The binder covers a surface made mostly of β-strands on a single-stranded DNA-binding protein from Prevotellaceae, where aromatic and aliphatic side chains lie among charged ones. All structures and binding effects described here are computed, not measured.

Target: MLIGNVGQEPEIKYVDQGVAVARIRLATTERGYTLQNGTQVPDHTDWHNVILWRRLAEIVEKYVHKGDKLYIEGRIRYTTYDDKQGQRRYATEIWADNMEMLSPKSENGLSSTATE

Starting design: GSAEEAARKRRMARYFRRYFRSVAERVGDDKAYIRRLARRYLRAVEEAEDDEDYPGLASMEFHIEDLLAQ

The starting design, a 70-residue helical minibinder, has no reliably predicted position on the target. Each candidate carries substitutions in the binder and is compared with the reference, the best design up to that point.

## Candidate 1

Once Ala58Leu/Phe62Met is made, the binder is predicted to grip the target more loosely than the reference does. Neither design docks reliably, so contacts cannot explain the effect of these helix 3 substitutions. Both are discarded.

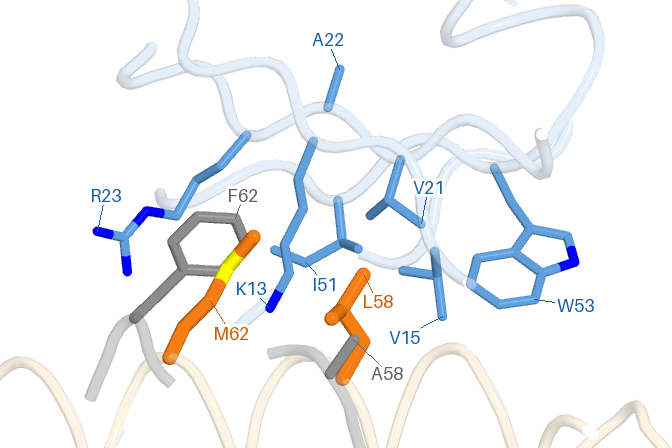
Ala58Leu/Phe62Met near target Lys13, Val21, Arg23 and Trp53, with old side chains gray, new ones orange and target residues blue. These views use one predicted model apiece and draw its polar contacts as dashes; the text follows the consensus of the predictions, so the two can differ.

## Candidate 2

Following Leu37Val, the target is expected to be bound about as well as by the reference. Shortening this helix 2 side chain leaves the binder's placement uncertain, and leucine stays.

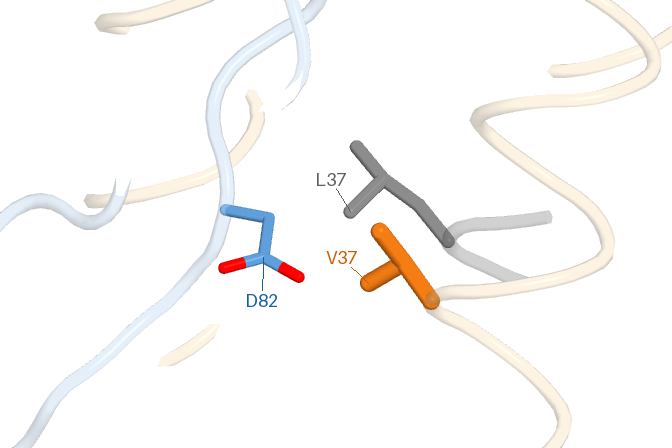
Leu37Val near target Asp82.

## Candidate 3

For Arg40Phe, predicted binding improves. The binder now takes a defined position, with Phe40 of helix 2 against target Tyr81. An aromatic partner for that tyrosine plausibly helps settle the complex. This candidate becomes the reference.

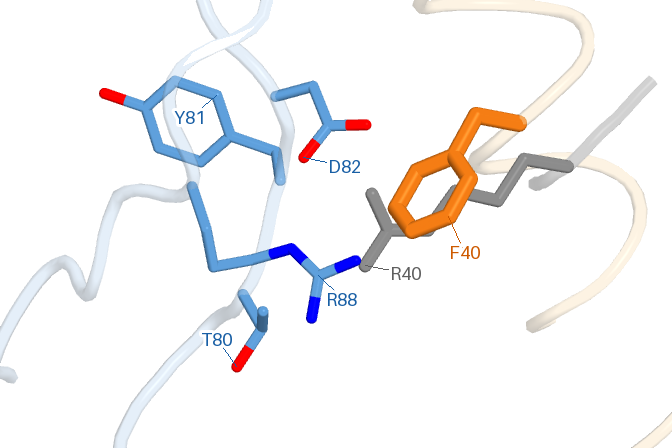
Arg40Phe with target Thr80, Tyr81, Asp82 and Arg88.

## Candidate 4

With Tyr33Phe/Leu37Phe/Ala58Val/Phe62Tyr introduced, predicted affinity falls. In the reference, Tyr33 hydrogen-bonds to the backbone of target Asp82, and Leu37 touches target Tyr81. Ala58 meets target Val21, while Phe62 lies across target Lys13, Val21, Ala22 and Arg23.

The candidate no longer docks reliably and is dropped. A missing hydroxyl at 33 or added bulk elsewhere could be responsible, but the effects cannot be separated.

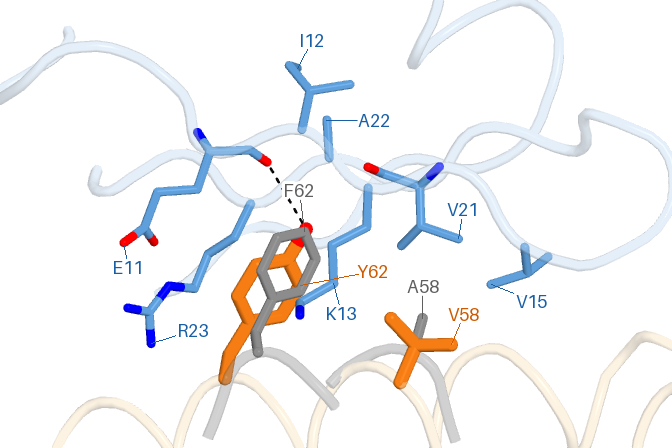
Ala58Val/Phe62Tyr with target Lys13, Val21, Ala22 and Arg23.

## Candidate 5

Once Glu61Asp is made, the modelled grip on the target loosens. Glu61 in helix 3 lies along target Lys13 and forms a salt bridge with it, whereas the aspartate variant has no dependable placement. Since the charge is unchanged, reach probably matters. Glutamate stays.

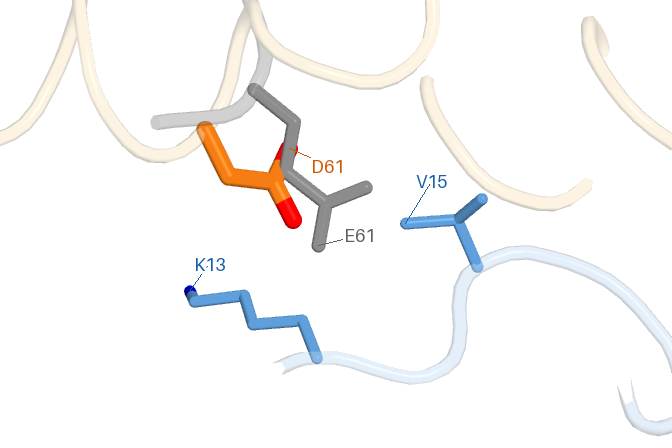
Glu61Asp with target Lys13 and Val15.

## Candidate 6

Following Tyr41Ala, the target is predicted to be bound less well. Tyr41 in helix 2 covers target Thr79 and Tyr81, a surface that a methyl group probably cannot span. The docking becomes uncertain, and tyrosine is retained.

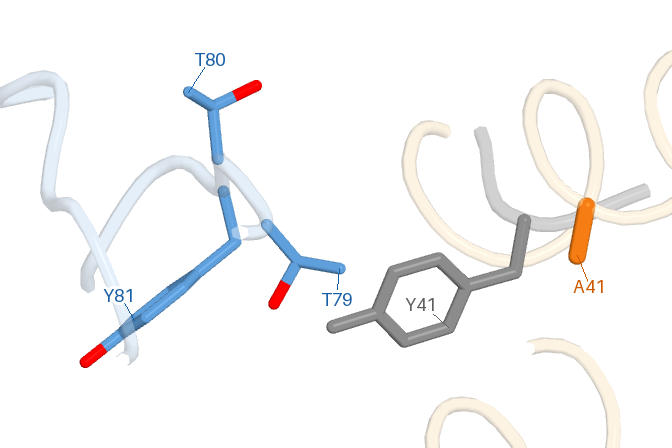
Tyr41Ala with target Thr79, Thr80 and Tyr81.

## Candidate 7

For Pro55Met, computed binding gets better. Pro55 in helix 3 touches target Trp95, while methionine reaches target Trp53; its flexible, nonpolar chain likely suits the broad indole ring.

Elsewhere, binder Asp30 gains a salt bridge with target Lys84, although binder Met12 and Phe16 lose contact with target Val15. The benefit may therefore not be purely local. Met55 is carried forward.

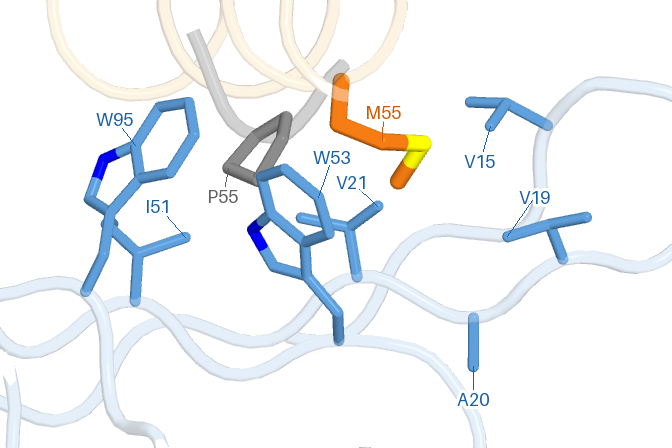
Pro55Met with target Val21, Ile51, Trp53 and Trp95.

## Candidate 8

With Arg11Glu/Tyr15Trp/Tyr33Trp/Asp51Phe introduced, predicted affinity falls sharply. The reference has salt bridges from Arg11 to target Asp16 and from Asp51 to target Arg54. Its Tyr15 rests on target Val15, and Tyr33 hydrogen-bonds to the target Asp82 backbone.

The candidate removes the charges needed for those bridges, enlarges both rings and loses its defined position. No single substitution can be blamed, and none is kept.

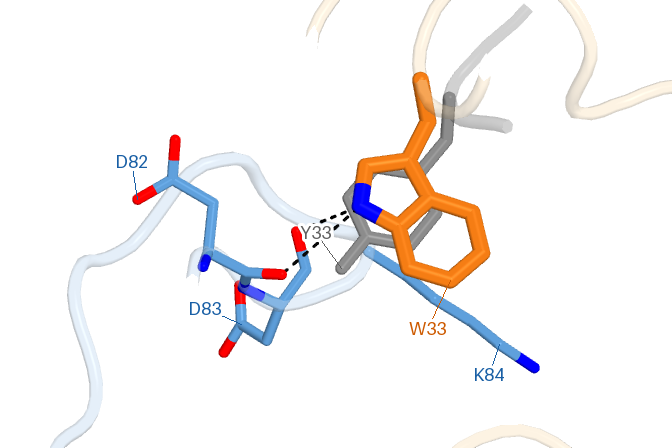
Tyr33Trp with target Asp82, Asp83 and Lys84.

## Candidate 9

Once Arg11Lys/Glu52Tyr/Ser59Asn/Asp66Gln is made, the binder is expected to grip far more loosely. In the reference, Arg11 pairs with target Asp16, Glu52 with target Arg75, and Asp66 with target Arg23 and Arg25. Ser59 hydrogen-bonds to target Glu93.

No reliable complex emerges, and the set is rejected. Neutralizing the acids that face arginines is a plausible cause, though it is not isolated here.

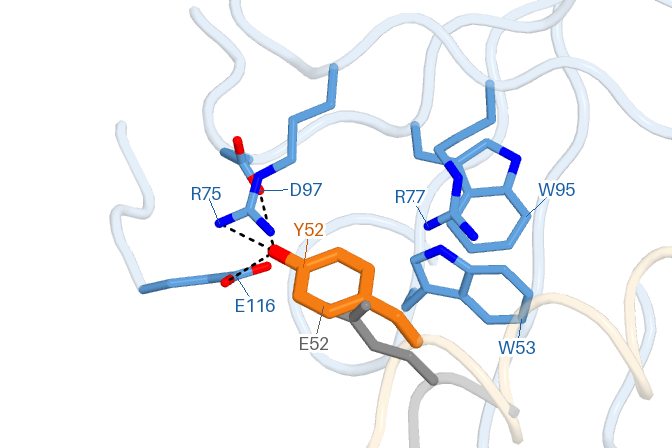
Glu52Tyr with target Trp53, Arg75, Arg77 and Trp95.

## Candidate 10

Following Arg8Ser, the target is predicted to be bound better. Arg8 in helix 1 forms a salt bridge with target Asp16 but also sits near the like charge of target Arg54. Serine hydrogen-bonds to Asp16 and presumably relieves the repulsion.

Binder Met12 and Phe16 regain target Val15, and Met12 also returns to target Trp53, while the Asp30 bridge to target Lys84 is lost. Ser8 joins the reference.

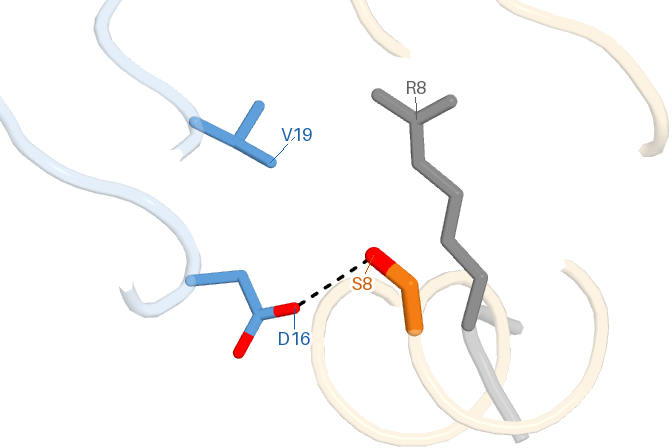
Arg8Ser with target Asp16 and Val19, the old binder overlaid on the new pose.

## Candidate 11

For Glu52Leu/Asp66Arg, predicted binding gets much worse. Glu52 bridges to target Arg75 and Arg77, and Asp66 to target Arg23. Leucine cannot pair with these charges, and arginine would be expected to repel them. The binder has no credible placement, and both substitutions are dropped.

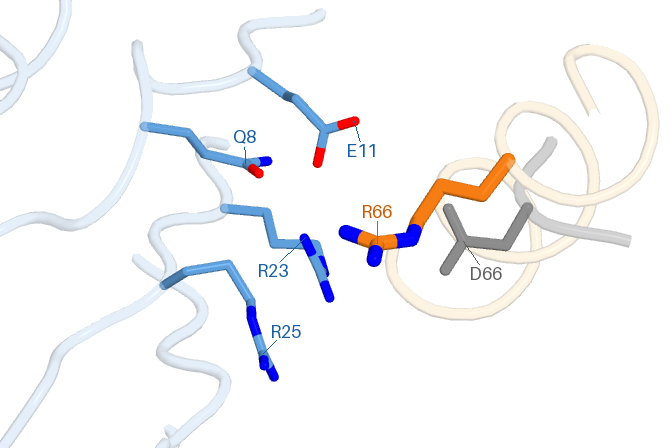
Asp66Arg with target Glu11, Arg23 and Arg25.

## Candidate 12

With Glu52Ser introduced, computed affinity drops steeply. Glutamate pairs with target Arg75 and Arg77 and lies against target Trp95, whereas serine only grazes Arg77 and Trp95. Helix 1 contacts also shift, with Ser8 losing its hydrogen bond to target Asp16. This single substitution suggests that position 52 needs charge, length or both. Glu52 stays.

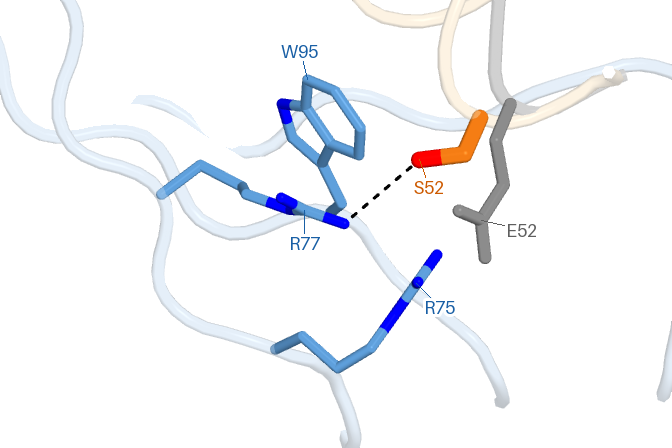
Glu52Ser with target Arg75, Arg77 and Trp95.

## Candidate 13

Once Asp66Asn is made, the predicted grip weakens. Aspartate forms a salt bridge with target Arg23 despite the nearby acid of target Glu11. Asparagine, similar in size but neutral, makes only marginal contact with either. The attraction appears to outweigh the repulsion, and the reference is unchanged.

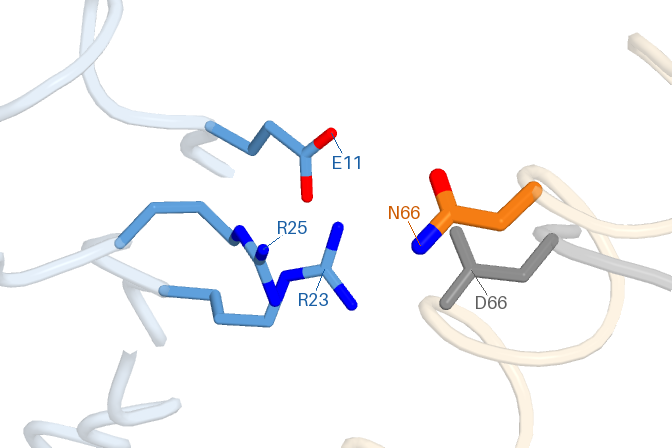
Asp66Asn with target Glu11, Arg23 and Arg25.

## Candidate 14

Following Asp66Lys, the target is expected to be bound worse. The salt bridge to target Arg23 gives way to a close approach of positive charges, with no compensating bridge to target Glu11. This again points to a preference for an acid, and Asp66 remains.

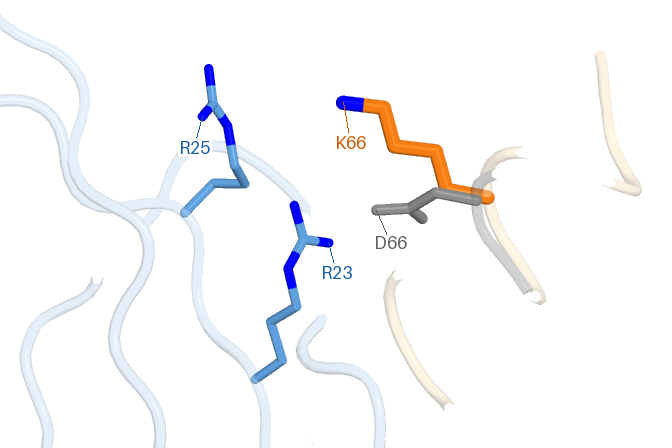
Asp66Lys with target Arg23 and Arg25.

## Candidate 15

For Phe40Arg/His63Ile, modelled binding improves. Phe40 by now has no persistent target contact, and the restored arginine hydrogen-bonds to the backbone of target Thr80. In helix 3, His63 touches only target Tyr81, while isoleucine also reaches target Thr79 and Ala91. Binder Leu67 gains contact with Tyr81 too.

Fuller nonpolar packing and the new hydrogen bond may both contribute, and both substitutions are kept. The value of Phe40 seems to depend on the surrounding design.

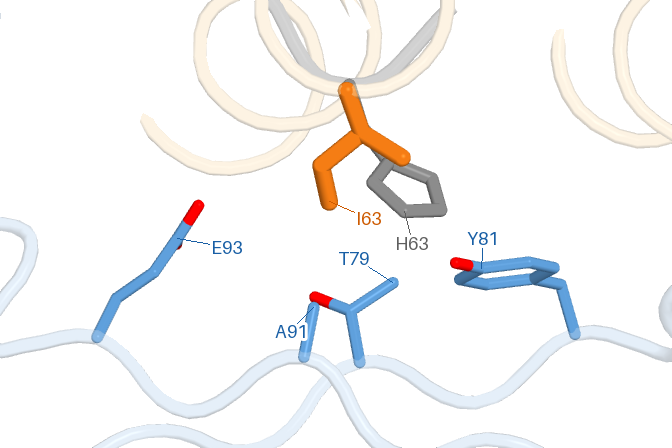
His63Ile with target Thr79, Tyr81, Ala91 and Glu93.

## Candidate 16

With Leu37Val introduced into this reference, predicted affinity holds about steady. Either side chain touches target Tyr81. Binder Tyr41 gains a hydrogen bond to the target Thr80 backbone and Ser59 one to target Thr79, but Arg40 approaches the like charge of target Arg88. These shifts may offset each other, and the reference stands.

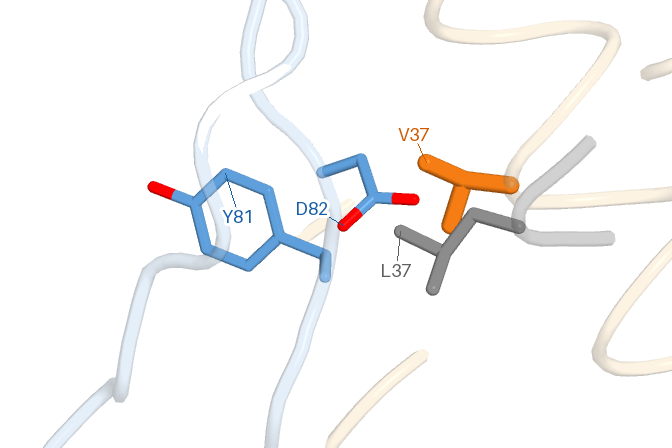
Leu37Val with target Tyr81 and Asp82.

## Candidate 17

Once Leu37Gln/Glu52Asp/Phe62Ile/Asp66Glu is made, the binder is predicted to hold the target more loosely. Gln37 still touches target Tyr81, but Asp52 keeps the bridge to target Arg75 without that to Arg77. Glu66 likewise keeps target Arg23 and loses Arg25.

Of the target patch under Phe62 (Lys13, Val21, Ala22, Arg23 and Ile51), isoleucine retains only Arg23. Binder Arg40 also loses its hydrogen bond. Conserving charge or hydrophobicity appears insufficient, although individual effects are unresolved. The set is discarded.

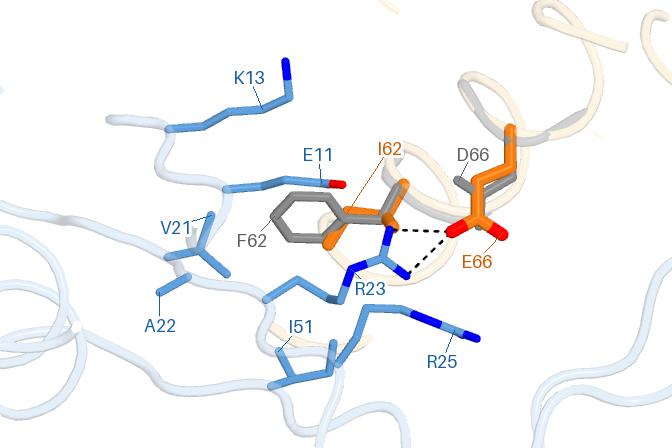
Phe62Ile/Asp66Glu with target Lys13, Val21, Arg23, Arg25 and Ile51.

## Candidate 18

Following Lys9Tyr/Leu37Val/Asp51Glu/Gly56Arg, the target is predicted to be bound better. Gly56 hardly reaches target Trp95, whereas arginine lies against target Thr79 and Trp95 and hydrogen-bonds to the target Tyr78 backbone, despite nearby target Arg77. Glu51 preserves the bridge to target Arg54 but gives up aspartate's contacts with target Trp53.

Tyr9 brushes target Arg54, where lysine had no lasting contact, and Val37 stays on target Tyr81. Binder Arg40 and Tyr41 gain hydrogen bonds to target Thr80. Arg56 adds the most visible contact, but its contribution is not isolated. All four substitutions are kept.

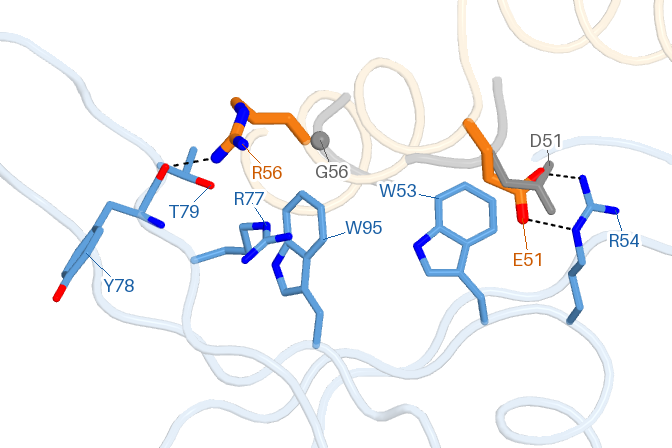
Asp51Glu/Gly56Arg with target Trp53, Arg54, Arg77, Tyr78, Thr79 and Trp95.

## Final design and target preferences

Candidate 18 is the best design overall, with a confidently modelled interface and far better predicted binding than the start. It carries Arg8Ser/Lys9Tyr/Leu37Val/Asp51Glu/Pro55Met/Gly56Arg/His63Ile.

Final design: GSAEEAASYRRMARYFRRYFRSVAERVGDDKAYIRRVARRYLRAVEEAEDEEDYMRLASMEFIIEDLLAQ

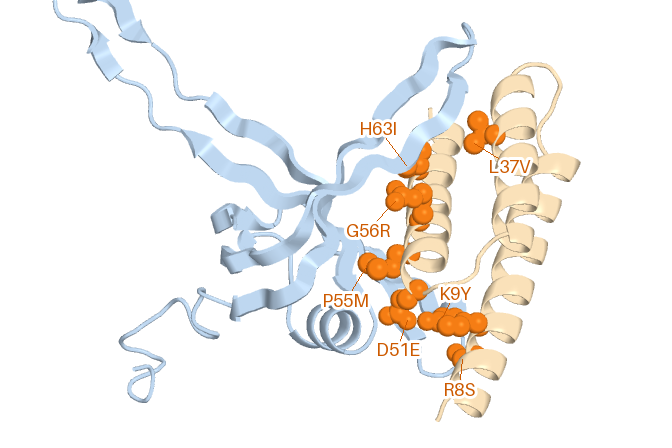
The final complex, with the target pale blue, the binder pale orange and side chains that differ from the start as orange spheres.

The predictions favor a binder whose helix 3 presents acids to the target's basic residues: Glu52 to Arg77, Glu61 to Lys13, and Asp66 to Arg23 and Arg25. Single substitutions support each of these, and an acid at 51 also pairs with target Arg54.

Between the charges, the favored designs place nonpolar side chains: Met55 on target Trp53 and Trp95, Phe62 across the patch around target Val21, and Ile63 on target Thr79, Tyr81 and Ala91. Binder Ser59, Arg56, Arg40 and Tyr41 add hydrogen bonds along the target strand from Tyr78 to Thr80. In helix 1, serine is preferred to arginine at 8 beside target Asp16, while position 37 in helix 2 accepts leucine or valine.

The predictions argue against shortening Glu61, reducing Glu52 to serine or Tyr41 to alanine, and neutralizing or reversing the charge at 66. Replacing Phe62 also accompanies weaker predicted binding, though only in combination with other substitutions.